Client: The site on this Swt1-like HEPN domain-containing protein from Actinomycetes has a phenylalanine set between glutamates. I have an 82-residue minibinder for it.

The target is: MTFDARYSVDQSLHHLAQRLDPIIGTKLAPSLSGLPWPTVLSELDKMKGKPPKSYSAADLQSQLRMITERLGKLGFPFDDYTRVVTTLGNELRIVRNRWAHHDDLTTLDAWRANDFAVRLLEHFGDDQGAADARKLRDEAFDALVEAKVVAEHVAPTPPQQHTEAPEPDAEAEPDSDVVRPDPAVLKRSDSASTPTIGSGRSEFEPWTVVVVGDVDVLDALPKKVAKEQVRAVATEIAEFEGPIHINRLAQLTAASFGVRRLWPAREKKLIYQIKQTGLVIDGEKCVWPTDLDPATWAEFRPNDSTVDRPFTEISPAEVANAMRLLRADNPKISDADLDAATLRTFGRKRKTKQFTAHLDHARKLV

The starting binder is: MSRRSSSSDDDDADEALRRILLIQLKTVEMQLEAVEEQLDAIARSSDPRSFESIIERNALRLQRKKLKRKKRRIERQLEKFE

Computed backbone of the complex, before any changes:
Amino acid sequence: MTFDARYSVDQSLHHLAQRLDPIIGTKLAPSLSGLPWPTVLSELDKMKGKPPKSYSAADLQSQLRMITERLGKLGFPFDDYTRVVTTLGNELRIVRNRWAHHDDLTTLDAWRANDFAVRLLEHFGDDQGAADARKLRDEAFDALVEAKVVAEHVAPTPPQQHTEAPEPDAEAEPDSDVVRPDPAVLKRSDSASTPTIGSGRSEFEPWTVVVVGDVDVLDALPKKVAKEQVRAVATEIAEFEGPIHINRLAQLTAASFGVRRLWPAREKKLIYQIKQTGLVIDGEKCVWPTDLDPATWAEFRPNDSTVDRPFTEISPAEVANAMRLLRADNPKISDADLDAATLRTFGRKRKTKQFTAHLDHARKLV
Amino acid sequence: MSRRSSSSDDDDADEALRRILLIQLKTVEMQLEAVEEQLDAIARSSDPRSFESIIERNALRLQRKKLKRKKRRIERQLEKFE
């Protein structure tokens, strides 16, 4: 069977285009908030005074431009300090141009093109895409070795492959300290107004519990129908109130099934189900909504009502965000004055021993 | 031929990204206005405390919260180009 170098390159370029589209979309998603990424190229052309042009997300030339383009203050968002994406992207532009102009392509050219595609997909962490591209590279390598054996030359050793190890599942047992205030179902505190720092910030908004089932659902755990219902309710509440302490989430979830007092055995079962929702749970036992990143979230929600969430259950990250603003406004603020202003921001006037520990923890994050 | 980086090309790229973000911000603001109108309509309905109205209100409140989070993300990204 005769190896077809042009066909091998064609298959490599097609495969790469299928893999790069979602990679580019995912990388730019934070900057685009739902707009398709080819819009960036159209807007760049408009700024340069070029005629209107529509770009396809499936088009390899558009993809290769996007990943090698300098984007002003964002720099090269697809690359790192080694500039490997720019290098490989420019080589693949040359390969595509030679293919498009019907240049003669050798077996070595096909191996190189496939190797560029493998290395680019490995760089982006696309293990399946890289694995499929390696099959094309291996076919070209076998043909190259056969050709070199006939010519009495031996090709160099092929490039190494990379394989990431799978991460083990983590299992955690909930810790119980079970004194809980009542859920928000029955009352809203009209306690004293909370000083709001930073104009325009949204105050904490508690979830409105709606009873959507009864205790029989909780008692049927871990049966499939029961765990699906419990996880759906917990997820909805966490998407609304998150970051939310897992104990508060368990309490609100229980209340949605008509349980006002949450006993330790049931709480443990609910916490286990919350851990199985797939939502991010940080080291401080706070459950995060899917659209917030714990590493970058810099907001806080002033709290007018102390009844709606305990201060010690407010995420230390949220408390630290308030502290960062207070320190930016007064860089010489003492720790004692910072603690007092932070407590007032979250609707508290008096410092308890538990509040002091929580404030100390949050301050270390600043 | 490699392209020379210049402040004019960087300014063009910054402006393109800023315009994209401003379009998205306007879209989110219009979506928030629509959600607020729907919440107001429930409040003025014949039975705003029915089970069905409370469920719909909670869904709209969640949608509003997701839109406010998206608005804040866009605003933070815009700060990079100010």
């Amino acid at each position: 069977m005769t190896f077809d170098a042009r066909y091998s390159v064609d298959q490599s370029l097609h495969h790469l285009a299928q893999r790069l589209d979602p990679i580019i979309g995912t990388k730019l998603a934070p900057s685009l908030s739902g707009l398709p990424w080819p819009t960036v190229l159209s807007e760049l052309d408009k700024m340069k005074g070029k005629p209107p042009k529509s770009y396809s997300a499936a088009d390899l030339q558009s993809q290769l431009r996007m990943i090698t383009e300098r984007l002003g203050k964002l720099g090269f968002p697809f690359d790192d300090y080694t500039r490997v994406v720019t290098t490989l992207g420019n080589e693949l532009r040359i390969v595509r141009n030679r293919w498009a102009h019907h240049d003669d392509l050798t077996t070595l050219d096909a191996w190189r093109a496939n190797d560029f595609a493998v290395r680019l997909l490995e760089h982006f962490g696309d293990d399946q895409g890289a694995a499929d591209a390696r099959k094309l590279r291996d076919e070209a390598f076998d043909a190259l070795v056969e050709a070199k054996v006939v010519a009495e030359h031996v090709a160099p050793t092929p490039p190494q492959q990379h394989t990431e190890a799978p991460e083990p599942d983590a299992e955690a047992e909930p810790d119980s300290d079970v004194v809980r205030p009542d859920p928000a179902v029955l009352k809203r505190s009209d306690s004293a107004s909370t000083p709001t720092i930073g104009s325009g910030r949204s105050e904490f908004e508690p979830w409105t519990v709606v009873v959507v089932g009864d205790v029989d659902v909780l008692d049927a755990l871990p049966k499939k129908v029961a765990k699906e219902q419990v996880r759906a309710v917990a997820t909805e509440i966490a998407e609304f109130e998150g970051p939310i302490h897992i104990n508060r989430l368990a309490q609100l979830t229980a209340a949605s099934f008509g349980v006002r007092r949450l006993w330790p055995a049931r709480e443990k079962k609910l916490i286990y189900q919350i851990k199985q929702t797939g939502l991010v749970i940080d080291g401080e036992k706070c459950v995060w909504p899917t659209d917030l990143d714990p590493a970058t979230w810099a907001e806080f929600r002033p709290n007018d009502s102390t009844v709606d969430r305990p201060f010690t259950e407010i995420s230390p990250a949220e408390v630290a965000n308030a502290m960062r603003l207070l320190r930016a406004d007064n860089p010489k603020i003492s720790d004692a004055d910072l603690d007092a202003a932070t407590l007032r921001t979250f609707g508290r006037k008096r410092k308890t021993k538990q509040f002091t520990a929580h404030l100390d923890h949050a301050r270390k994050l600043v | 031929m490699s392209r020379r980086s210049s402040s004019s090309d960087d300014d063009d790229a910054d402006e393109a990204l800023r315009r994209i973000l401003l379009i998205q911000l306007k879209t989110v603001e219009m979506q928030l206005e629509a959600v607020e109108e729907q919440l107001d309509a429930i409040a003025r309905s014949s039975d705003p405390r029915s089970f069905e109205s409370i469920i719909e209100r909670n869904a709209l409140r969640l949608q509003r919260k997701k839109l406010k989070r998206k608005k804040r993300r866009i605003e933070r990204q815009l700060e990079k180009f100010e």

Consultant: That phenylalanine, target F240, faces the binder's second helix, while the first helix lies along target V40 to M47. All structures and binding changes here are computed, with no measurement to confirm them.

Client: What does D12E+L17Y do to the binder?

Consultant: It ranks far worse, with no reliable pose. In the first helix, D12 touches target M47, and L17 sits against target V40, L71 and L74. Tyrosine may be too bulky for that hydrophobic patch, though either substitution could be responsible.

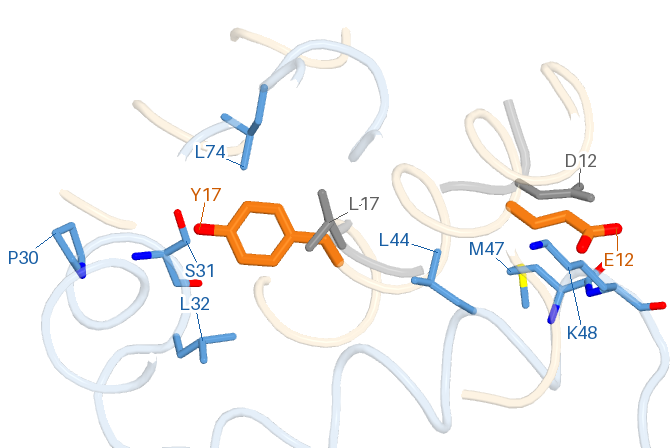
L17Y and D12E overlaid on the earlier pose near target L74 and M47, with old side chains gray, new ones orange and target residues blue. Dashes in these pictures mark polar contacts in a single prediction; some don't hold up in repeat predictions, and the text doesn't count them.

Client: And S5R+Q24M?

Consultant: Predicted binding is about the same. In a binder loop, R5 gains a salt bridge to target E69 but approaches the like-charged K48. M24 keeps glutamine's contact with target L35 and loses its hydrogen bond to the S33 backbone. Gains and losses may cancel as the pose shifts.

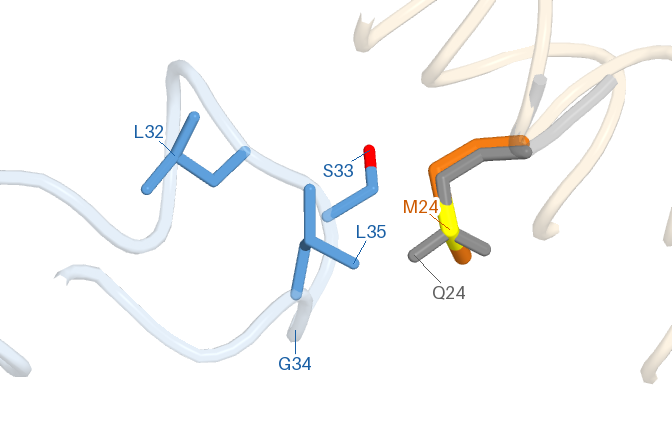
Q24M beside target S33 and L35.

Client: What about R69K+Q77Y?

Consultant: It comes out far behind in the prediction, without a dependable pose. Binder Q77 only grazes the target, but R69 hydrogen-bonds to the backbone of target E239, F240 and G242 and pairs with D291. Lysine keeps the charge yet probably cannot reproduce that network.

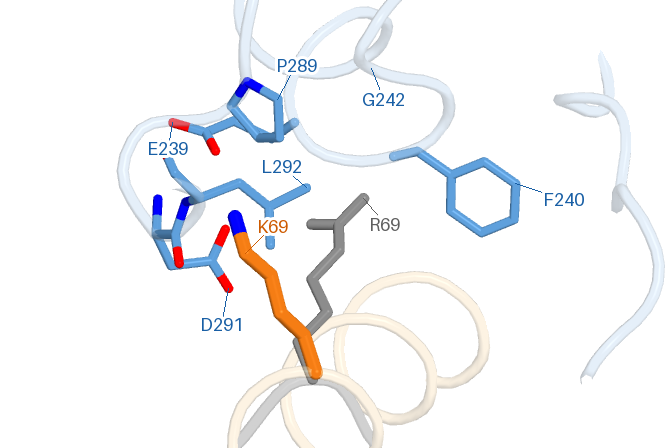
R69K overlaid on the earlier pose near target F240, G242 and D291.

Client: How does R3F+K65L fare?

Consultant: It ranks about level. Binder loop position 3 hardly engages the target with either residue. L65 gives up lysine's salt bridge to target E205 but still rests on F240 in a shifted pose, suggesting that the bridge is dispensable.

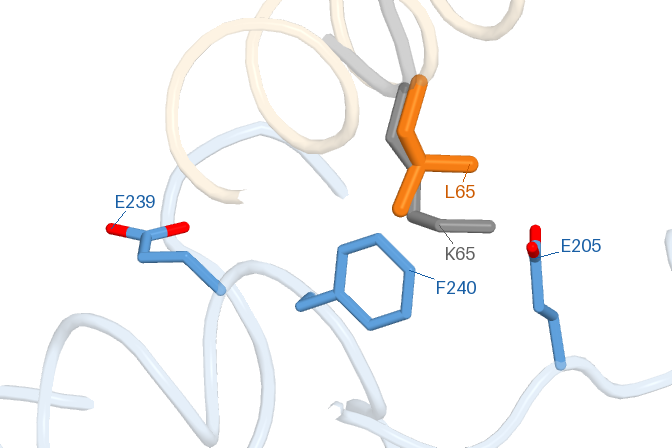
K65L beside target E205 and F240.

Client: And Q24Y+R69Y?

Consultant: Predicted binding is much weaker, and no convincing pose emerges. Tyrosine at 69 cannot supply arginine's salt bridge to target D291, a plausible cause, although a ring at 24 might also crowd target S33 and L35.

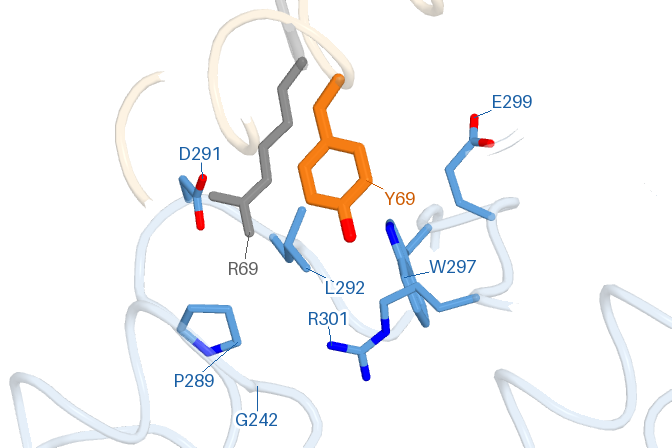
R69Y near target P289, D291 and L292.

Client: What happens with A16R+K66R?

Consultant: The variant ranks far worse and has no trustworthy pose. Binder A16 lies against target E43 and L44, where arginine may not fit. K66 bridges target E239 and D291; arginine keeps that charge but changes the geometry. Their effects cannot be separated.

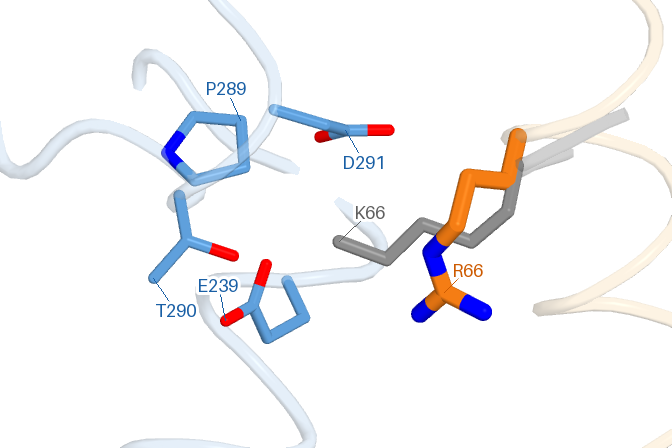
K66R overlaid on the earlier pose near target E239 and D291.

Client: And R61G+R69H?

Consultant: This falls far behind in the prediction, with its placement uncertain. Binder R61 pairs with target E205 and hydrogen-bonds to P206 and T208. Glycine removes that side chain and tends to loosen helices, while histidine at 69 is shorter than arginine and mostly uncharged.

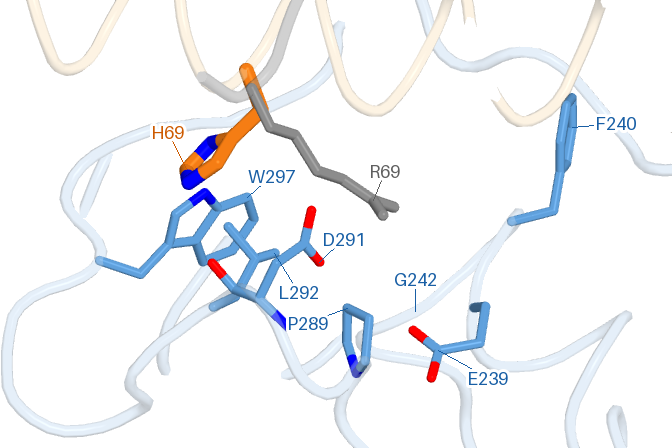
R69H overlaid on the earlier pose near target F240 and D291.

Client: How about D12E+R69Q?

Consultant: Predicted binding is far weaker, again without a settled pose. Glutamine can donate hydrogen bonds but lacks the charge to pair with target D291. Lengthening the binder's acid beside target M47 looks milder, though it cannot be cleared.

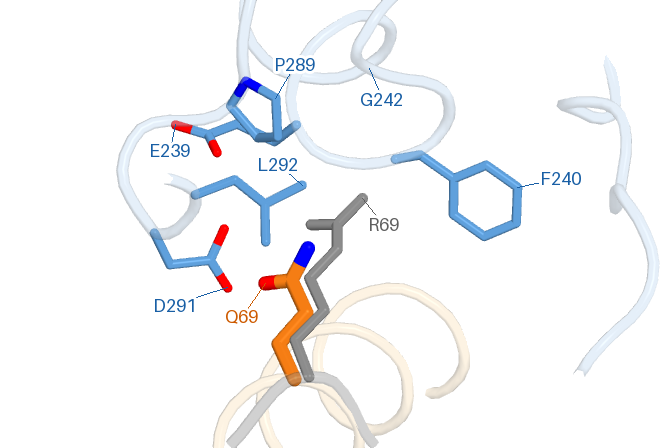
R69Q overlaid on the earlier pose near target G242 and D291.

Client: And K70I+F81W?

Consultant: It ranks worse. I70 loses lysine's faint contact with target S33, while W81, at the binder's end, keeps target L74 and adds K73. Salt bridges from binder D14 to target K73 and binder K66 to target E239 disappear, perhaps outweighing the added packing.

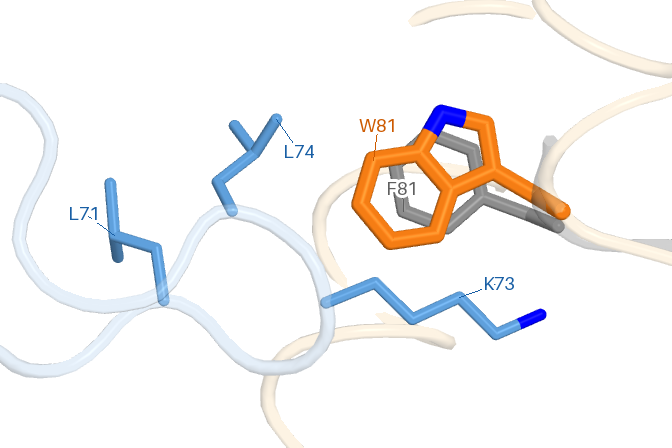
F81W beside target K73 and L74.

Client: What does A13R+Q77Y give?

Consultant: Weaker predicted binding, in a different pose. Binder A13 sits against target L71, whereas neither R13 nor Y77 holds a lasting contact. A long, charged side chain may not fit where alanine does.

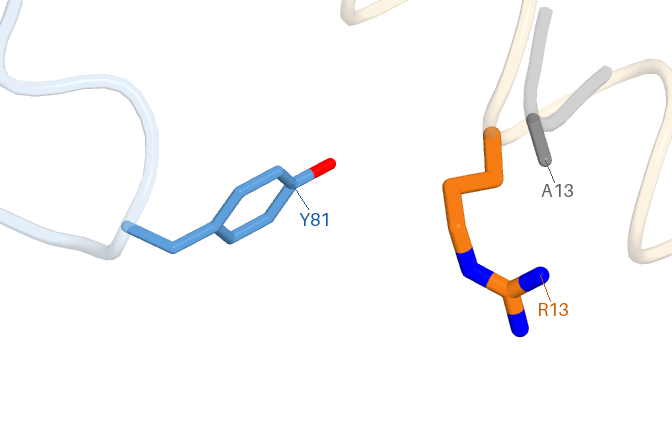
A13R near target Y81, with the old binder overlaid on the new pose.

Client: And L62Y+R72A?

Consultant: It comes out well behind, with no reliable predicted pose. Binder L62 lies against target E239 and F240, where tyrosine may be too large. Alanine at 72 cannot keep arginine's salt bridge to target E299, though it also removes a like charge near R201.

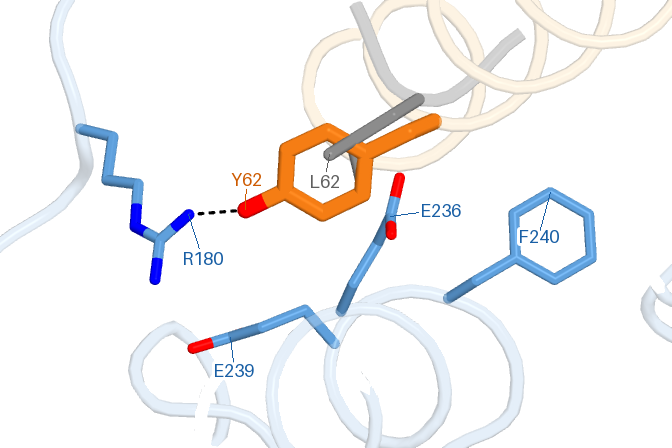
L62Y near target E239 and F240.

Client: What about I20L+I54L?

Consultant: Predicted binding is stronger, and this becomes the working design. L20 keeps target L35, T39, V40 and E43 but leaves L32; L54 still touches target V210. The pose shifts, and the contacts do not explain the gain. Leucine favors helices more than isoleucine does, which may contribute.

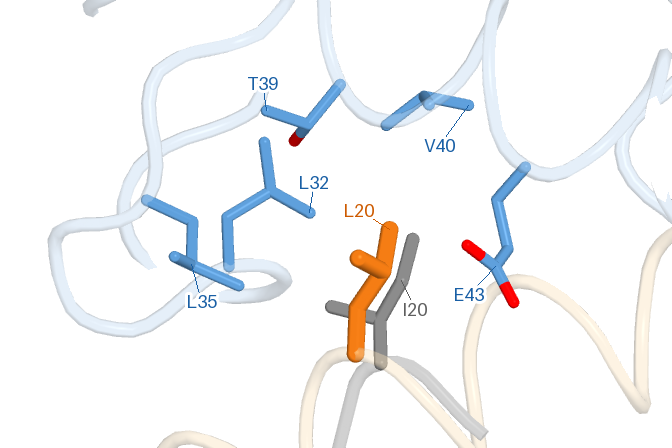
I20L among target L35, T39, V40 and E43.

Client: On that design, what does D12A+F81M do?

Consultant: The ranking is essentially unchanged, so neither is kept. A12 still touches target M47, suggesting that the acid is unnecessary. M81 trades packing on target L74 for a backbone hydrogen bond with K73, and in the shifted pose binder R72 no longer approaches target R201.

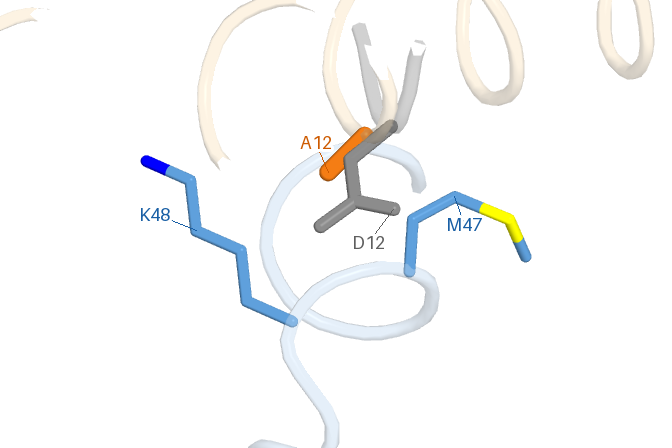
D12A beside target M47 and K48.

Client: And Q24K+K65V?

Consultant: It comes out ahead in the prediction, and both join the working design. K24 touches target L35, as glutamine does in the preceding design. V65 keeps target F240 but drops the E205 salt bridge, and the shifted pose brings binder R69 near the like-charged target R301. These contacts offer no clear explanation, and since the leucine variant at 65 ranks level, hydrophobicity alone is a doubtful one.

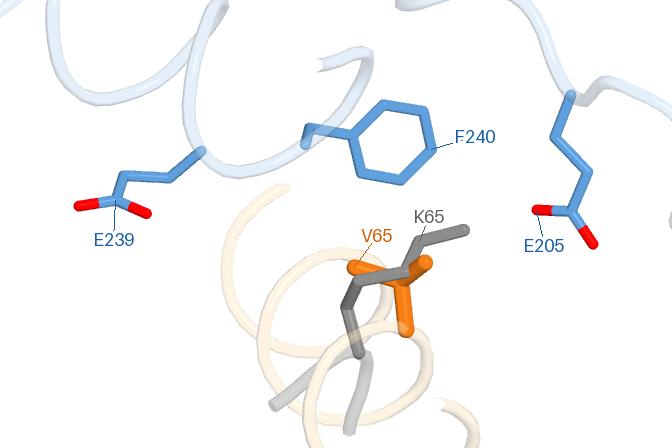
K65V beside target E205 and F240.

Client: What about E37D+R69Y?

Consultant: It ranks far worse than the working design, without a credible pose. Binder E37, in the first helix, has no stable target contact, so losing arginine's network around target F240 and D291 is the likelier cause.

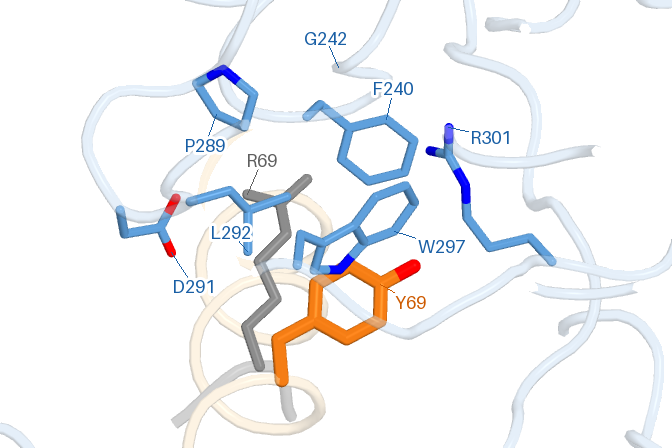
R69Y overlaid on the earlier pose near target F240, D291 and R301.

Client: Which design is best overall?

Consultant: The one carrying I20L+Q24K+I54L+K65V. Its predicted binding is far stronger than the start's, and its interface is confidently modelled.

Its sequence is: MSRRSSSSDDDDADEALRRLLLIKLKTVEMQLEAVEEQLDAIARSSDPRSFESLIERNALRLQRVKLKRKKRRIERQLEKFE

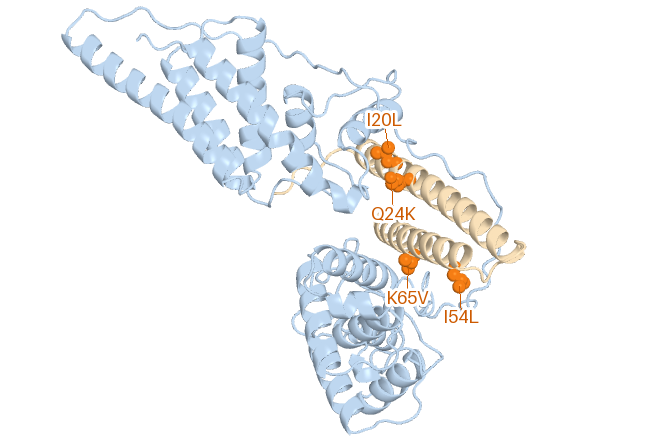
The final complex, with the target pale blue, the binder pale orange and side chains that differ from the start as orange spheres.

Client: So what does this target want from a binder?

Consultant: The predictions favor arginine at binder position 69, reaching the backbone around target F240 and the charge of D291. Every variant replacing it ranks far worse, although each carries another substitution. The best design also keeps binder R61, R64, K66, R72 and R76 facing target acids E205, E239, D291 and E299. Binder L62 and V65 cover target F240, and F51, L54 and I55 cover V210.

On the first helix, the predictions favor alanine at 13 and 16 and leucine at 17 and 20, against the largely hydrophobic surface around target V40, L44, L71 and L74. Binder positions 12, 24 and 65 accept different side chains. Avoid replacing R69 or stripping out R61, and be wary of added bulk at 13, 16, 17 and 62, remembering that all this evidence comes from paired substitutions.